# Shaping a minibinder for a REX1-B-domain protein

The helices of this site pose a mixed chemical problem: aromatic and aliphatic side chains that favor burial lie among polar and charged groups that need water or a partner. The target is a DNA repair REX1-B-domain-containing protein from Mucorales, possibly a single domain of it.

Target sequence: MSNPVLKKLQQLQRAQETRIALYQEFEEAYQDYLKEKCPEEQYSSICKIVTEGFQEVSWEIQAIESDFRDTDRADLAQLVRRLQLAEKEKLNDASTVRIQIYTIESKKGDMDYDATVEEAKQKLQHTMAEIQEAWDDIRQEMAEQAYEE

Starting 72-residue binder: MPSKKKAKQVLIEGNLDIIAALFQDYTKEEKRKLLDKISEVMDDFLDEYKDDNIKRLYESFKDEMEESIEKS

Predicted starting complex, target first:
Amino acid sequence: MSNPVLKKLQQLQRAQETRIALYQEFEEAYQDYLKEKCPEEQYSSICKIVTEGFQEVSWEIQAIESDFRDTDRADLAQLVRRLQLAEKEKLNDASTVRIQIYTIESKKGDMDYDATVEEAKQKLQHTMAEIQEAWDDIRQEMAEQAYEE
Amino acid sequence: MPSKKKAKQVLIEGNLDIIAALFQDYTKEEKRKLLDKISEVMDDFLDEYKDDNIKRLYESFKDEMEESIEKS
Repeated sequence: MSNPVLKKLQQLQRAQETRIALYQEFEEAYQDYLKEKCPEEQYSSICKIVTEGFQEVSWEIQAIESDFRDTDRADLAQLVRRLQLAEKEKLNDASTVRIQIYTIESKKGDMDYDATVEEAKQKLQHTMAEIQEAWDDIRQEMAEQAYEE
Repeated sequence: MPSKKKAKQVLIEGNLDIIAALFQDYTKEEKRKLLDKISEVMDDFLDEYKDDNIKRLYESFKDEMEESIEKS
């Protein structure tokens, strides 16, 4: 490839697409188990696969960040780091919402818990917006690199 | 149908395992913020849903995360 920066950004985009697919697979397995549509062994197997997939994607993106830092593109390394931190926060926000929903099932009619869950959902939406903003900046850089090459 | 007790344990464990797998990628300050939030949520859950197995699972998770923070 004649443009190594664009190639690394394209690699980053494919890694992000894999991460999105992992989120979708995990959410489907979670809903299937919650609705009694799959046995515990199948759910546990999917969780293990998804967890390993998240680790592999995280390592691959960290390597891309390192490569940018090592090739005097600290600006792009910082953008990748910003994306990574927001994505990790998203994973944690989603897990928090799931646990709080289980707590609500035990505390039906408690209005303070409803507000707490709504606040957690709003935090998740804010984190998703941060990811979108970081990715918009990445796509802008990809467009600039493709135009120049 | 899995029992409600078993299902909650399985779902909580899956959520905590994924968080633990990625926890080492955080800075010390970010690890503290995240663990404080997870602890708040799990404390609320355990206050409402008394389950010794989930409590032990959470305490083991918390001990591991505190160790990771200390080593950061």

All structures and binding effects here are computed, not measured. Each round mutates the reference, the best design so far. Mutated residues are the binder's, and the partners they touch are the target's.

## Round 1

Is A7→V/L22→P likely to strengthen binding? Yes, the prediction improves, and this becomes the reference. In the first helix, V7 keeps alanine's contact with Y33, while P22 retains L91 but gives up F54 and Q55. Binder A21 gains T51. Proline may reshape the helix helpfully, but neither mutation is tested alone.

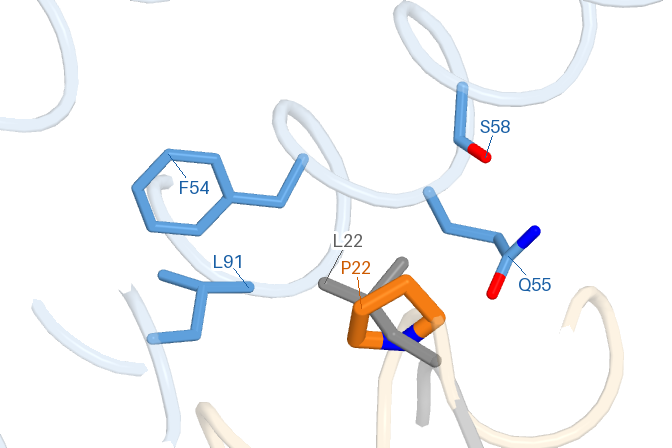
L22→P near target F54, Q55 and L91, with the old side chain gray, the new one orange and target residues blue. These views use one predicted model apiece and draw its polar contacts as dashes; the text goes by what most predictions agree on, which may be fewer bonds.

## Round 2

With P2→K/P22→Y, would the complex be more or less stable? Much less stable, the model predicts. K2, in the opening loop, only grazes the target. Y22 adds F54 and K88 to proline's L91 contact, but binder A21 loses T51, so the ring may displace its neighbor.

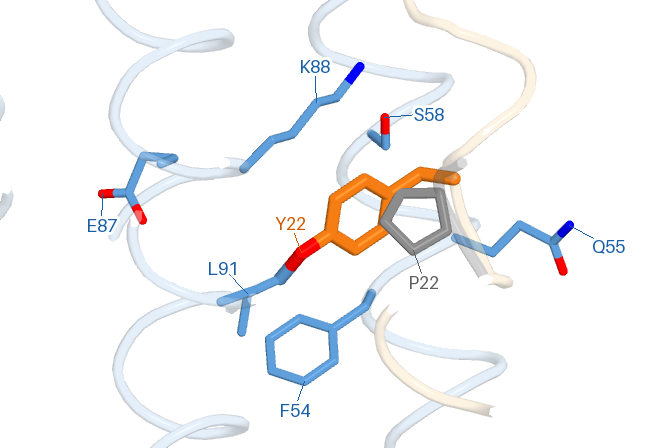
P22→Y near target F54, K88 and L91.

## Round 3

What does E30→Q/E48→I mean for binding? Sharply reduced binding is predicted. Both mutations remove a negative charge from the second helix. Position 30 loosens its contact with L85, and I48 still touches T103 and K107 but cannot keep glutamate's salt bridge to K107, a plausible cost.

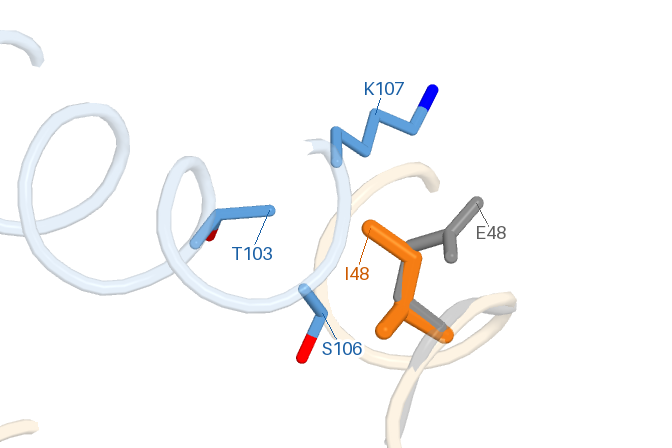
E48→I near target T103, S106 and K107.

## Round 4

How does Y26→H/L34→I bind compared with the reference? More weakly, by prediction. In the loop between helices, H26 still rests on K88 but lacks tyrosine's hydrogen bond to its backbone. I34 likewise stays against N92 while losing a backbone hydrogen bond. Either loss could matter.

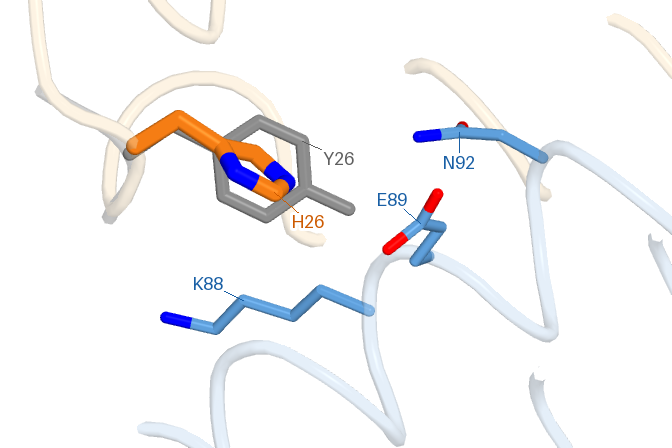
Y26→H near target K88, E89 and N92.

## Round 5

Is D17→Y/I19→L worse at binding than the reference? Yes, it is predicted to be worse. Position 17 merely brushes T51 either way, so the ring finds little to cover. L19 keeps S95 and trades N92 for L91. These small changes do not explain the decline.

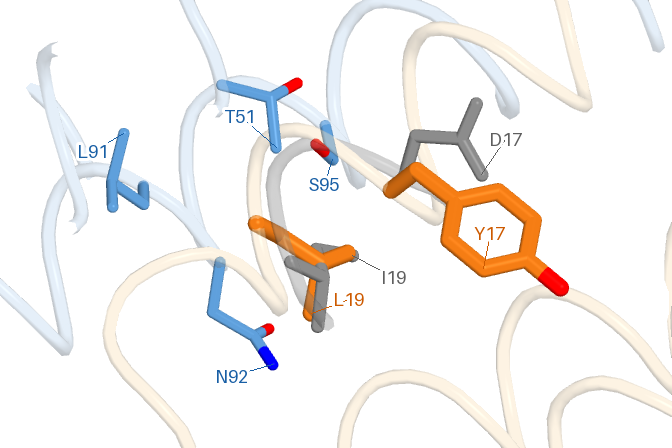
I19→L and D17→Y near target T51, L91, N92 and S95.

## Round 6

Is L11→H/N15→R/D25→G likely to strengthen binding? No, it is predicted to weaken it greatly, and no reliable arrangement emerges. In the reference, L11 lies among Y30, Y33, Y43 and Y102, N15 hydrogen-bonds to S95 and R98, and D25 to S58. Added polarity, added bulk and a missing side chain probably disturb several first-helix anchors together.

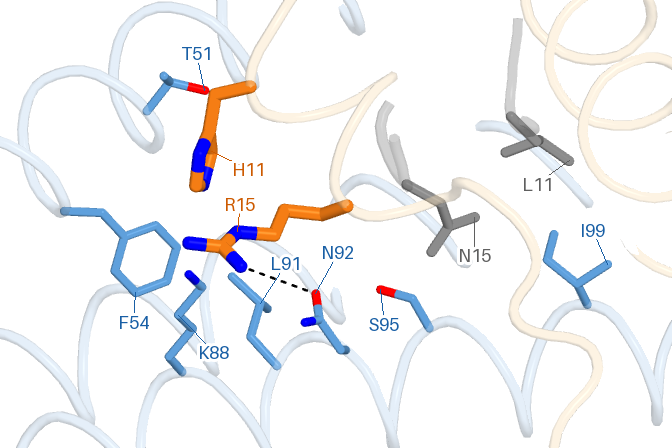
N15→R and L11→H, with target F54, L91, N92 and S95 among the residues drawn.

## Round 7

Would K6→R/L11→V/Q24→D make the complex more or less stable? More stable in the model, so all three carry forward. R6 keeps lysine's salt bridge to E40 and adds packing there. The smaller V11 retains only Y30 and Y33. Where glutamine had no lasting partner, D24 hydrogen-bonds to W59 and Q62. The polar gains may outweigh the lost packing.

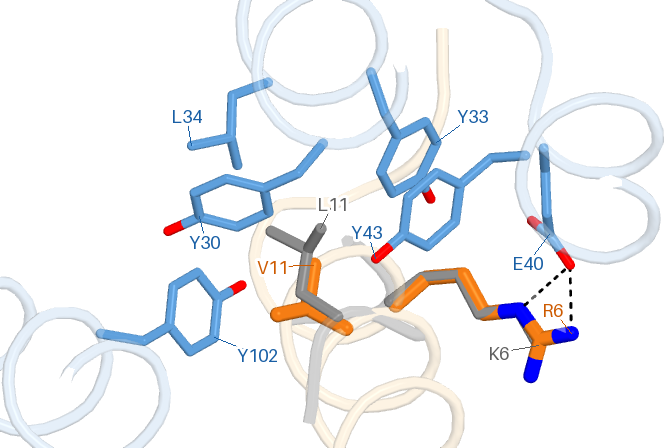
L11→V and K6→R near target Y30, Y33, E40 and Y43.

## Round 8

What is the consequence of D17→N/I18→L? Predicted binding is reduced. Position 17 loses its charge and still only skims T51. I18 fits against the largely hydrophobic patch of F26, V50, T51 and F54, and the differently branched leucine misses V50, which may contribute.

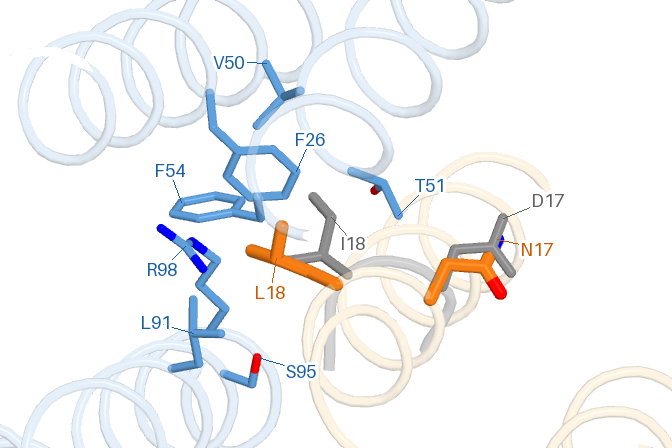
I18→L and D17→N near target F26, V50, T51 and F54.

## Round 9

How does P22→H/D24→N/E48→I compare with the reference? It is expected to bind far more weakly. H22 adds F54 alongside L91, but binder I18 and A21 lose packing. N24 drops the hydrogen bonds to W59 and Q62, and I48 forfeits the K107 salt bridge. Both crowding and lost acids are plausible causes.

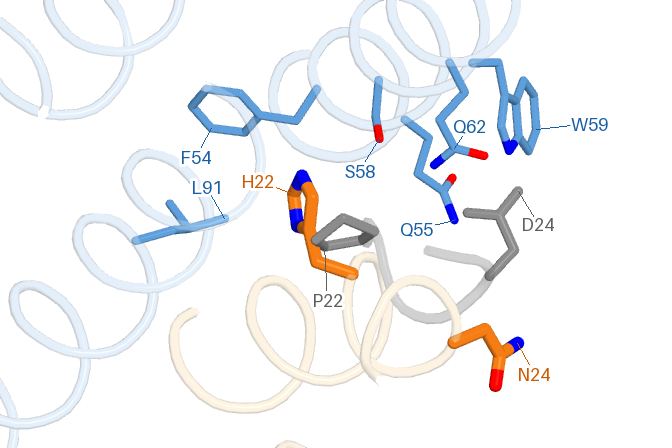
P22→H and D24→N near target F54, W59, Q62 and L91.

## Round 10

Is I18→L/E48→D a poorer binder than the reference? Yes, according to the prediction. L18 keeps F26 and F54 but exchanges V50 and T51 for L91. The shorter D48 preserves the K107 salt bridge, while binder D24 loses W59 and binder D25 loses R81. The blame cannot be assigned to one mutation.

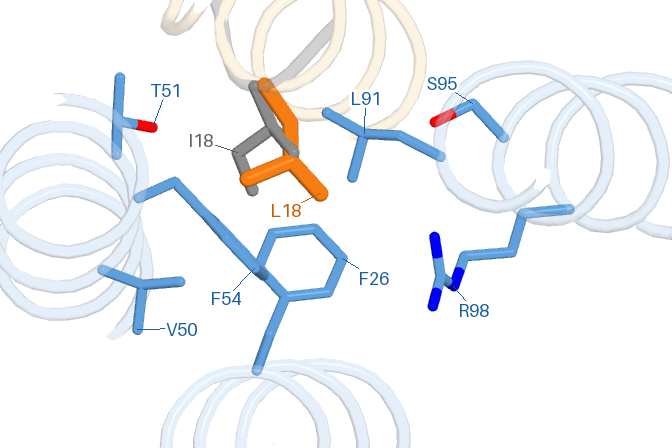
I18→L near target F26, V50, F54 and L91.

## Round 11

Is L16→Y/D25→E/M42→F likely to tighten binding? No, a large weakening is predicted. Y16 reaches F26, E25 adds hydrogen bonds to Q62 and Q84, and F42 finds no stable partner; L16 and M42 only grazed I99. The binder shifts, losing its I18–T51, L34–N92 and K37–D93 contacts, so the larger side chains may spoil the overall fit.

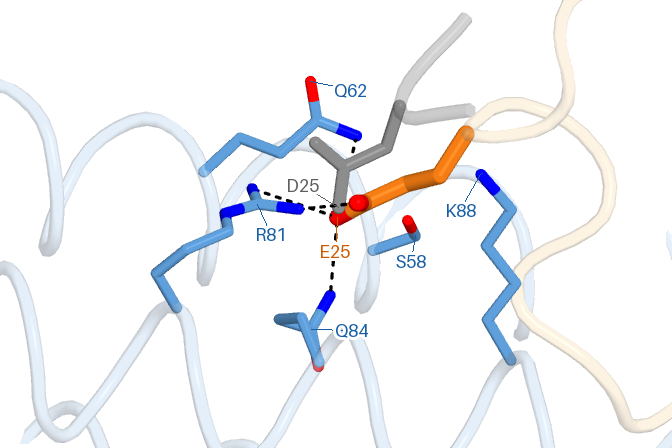
D25→E near target Q62, R81, Q84 and K88.

## Round 12

With L16→R/I18→T/K37→N, is the complex more or less stable? Far less stable by prediction, with no dependable placement of the binder. L16 had little contact to lose, but T18 offers a hydroxyl to the hydrophobic patch, and N37 cannot keep lysine's salt bridge to D93. Both could contribute.

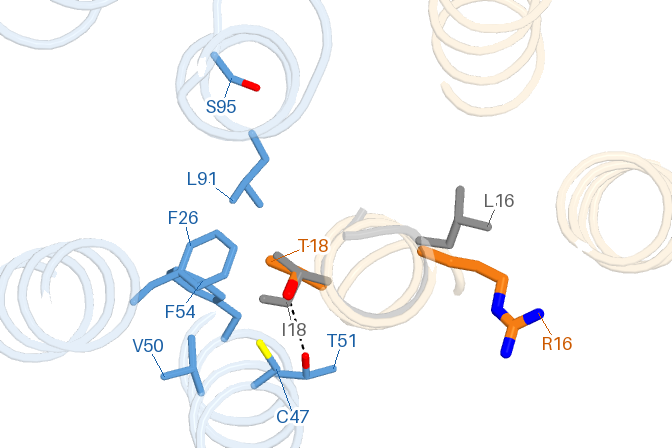
I18→T and L16→R near target F26, V50 and F54.

## Round 13

What does M1→F/K8→E do to binding? The model predicts reduced binding. At the binder's tip, F1 settles against E36, which methionine only brushed. Position 8 touches Y102 with either charge. Distant salt bridges rearrange, and the contacts offer no clear cause.

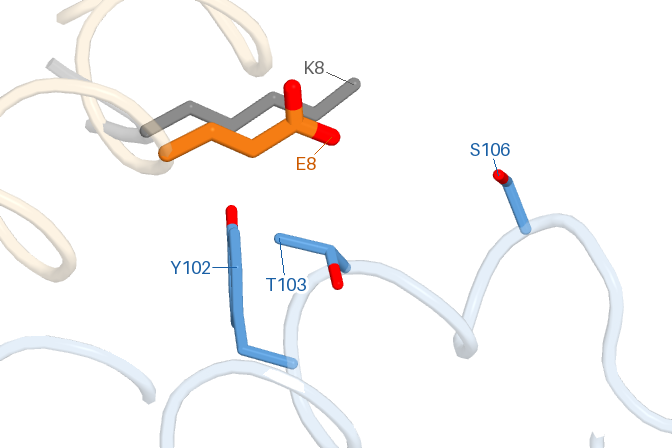
K8→E near target Y102, T103 and S106.

## Round 14

How does G14→I/L34→Y bind relative to the reference? Far more weakly, the model suggests. G14 lies close to C47, whereas I14 grazes R98 and I99. Y34 exchanges packing on N92 for a hydrogen bond to S95. The binder moves and loses its V11–Y33 and I18–T51 contacts, suggesting too much bulk.

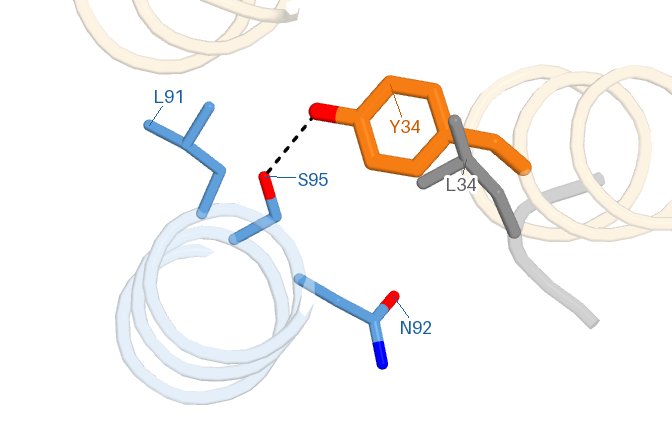
L34→Y near target L91, N92 and S95.

## Round 15

Is E30→R/L34→K worse than the reference? Yes, it is predicted to be much worse. R30 replaces glutamate's salt bridge to K88 with one to E89. K34 keeps N92 and pairs with E89 and D93, but approaches the like-charged K123. Repulsion and the loss of a hydrophobic side chain may outweigh the new pairs.

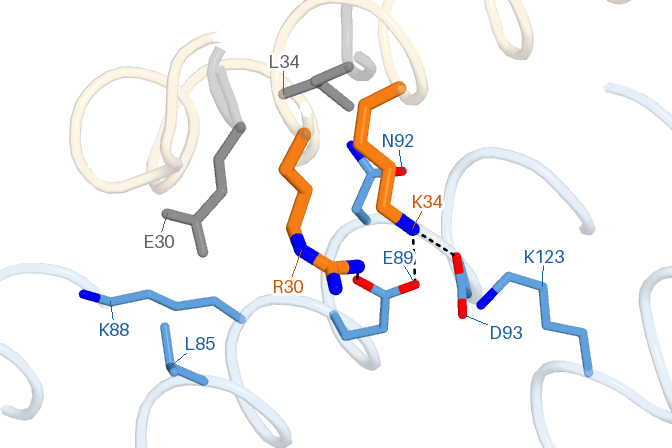
L34→K and E30→R near target K88, E89, D93 and K123.

## Round 16

Is I18→E/Y26→K likely to improve binding? No, it is expected to weaken it severely, and the model finds no convincing complex. E18 would bring a charge to F26 and F54, where burial is probably costly. K26 replaces the ring resting on K88 with a like charge.

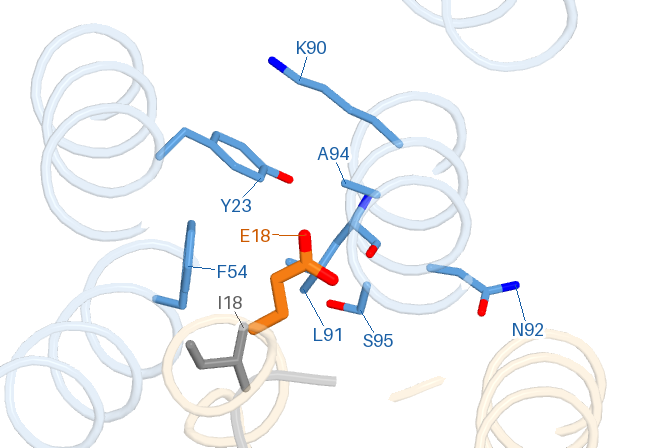
I18→E laid onto the earlier design's pose, near target F54, K90 and L91.

## Round 17

Would V11→A/I19→K/L34→F leave the complex more or less stable? Much less stable in the prediction, with the binder's position uncertain. A11 offers Y30 and Y33 less surface, K19 puts a charge where isoleucine touched S95, and F34 adds bulk where leucine met N92. Their effects cannot be separated.

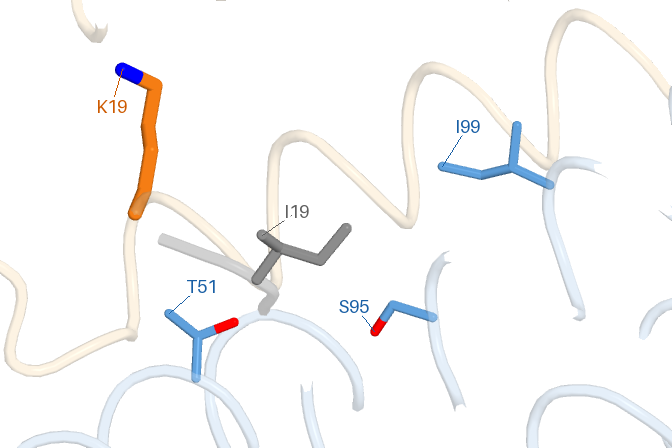
I19→K laid onto the earlier design's pose, near target T51, S95 and I99.

## Round 18

What is the consequence of I18→L/Y49→F? Enhanced binding is predicted, making this the reference. L18 keeps F26 and F54 but loses V50 and T51. Y49 had no steady partner, whereas F49, lacking the hydroxyl, packs against I101, Y102 and E105. The binder shifts, bringing its K4 and V7 to I104 and its K8 to I101. Since I18→L fared worse in rounds 8 and 10, F49 is the likelier contributor, though it is never tested alone.

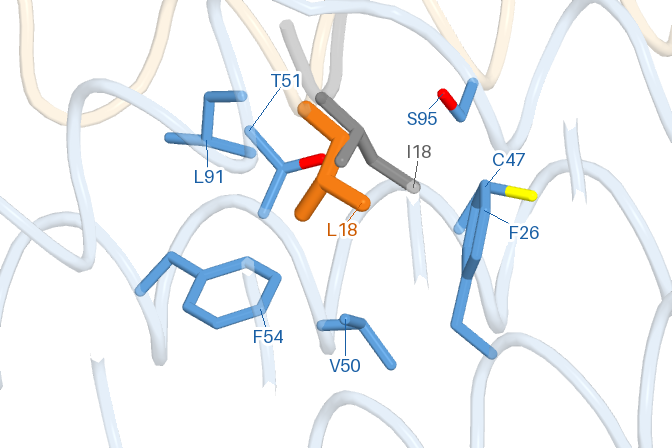
I18→L near target F26, V50, T51 and F54.

## What does this target want?

The best design combines K6→R/A7→V/L11→V/I18→L/L22→P/Q24→D/Y49→F and is predicted to bind far better than the start, with a confidently modelled interface.

Final sequence: MPSKKRVKQVVIEGNLDLIAAPFDDYTKEEKRKLLDKISEVMDDFLDEFKDDNIKRLYESFKDEMEESIEKS

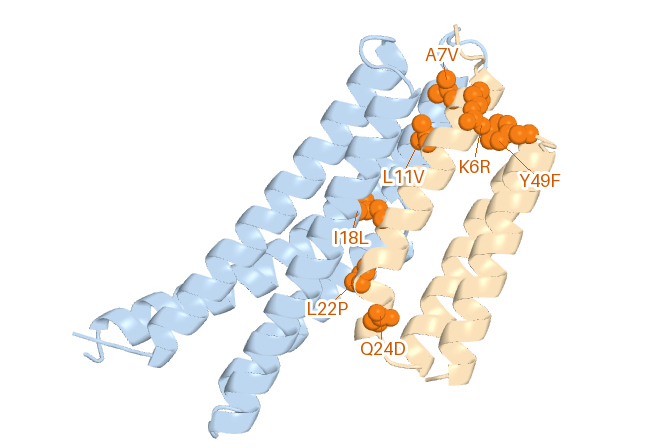
The whole final complex, with the target pale blue, the binder pale orange and side chains that differ from the start as orange spheres.

The predictions favor compact hydrophobic side chains along the binder's first helix: valines at 7 and 11 against target Y33 and I104, leucine or isoleucine at 18 against F26 and F54, and proline at 22 beside L91. On the second helix, they favor leucine at 34 against N92, and phenylalanines at 45 and 49 over I101 and Y102.

Polar partners complete the modelled interface. Binder R6, K8, E30 and D44 pair with target E40, E105, K88 and R98 respectively, while binder N15, D25 and E48 hydrogen-bond to Q100, S58 and Y113. Binder Y26 rests on K88.

With the caution that mutations always come in groups, the predictions argue against polar residues at 18, aromatic rings at 22 or 34, and removing the acids at 30 and 48. They also disfavor extra bulk or salt bridges gained at the expense of existing packing.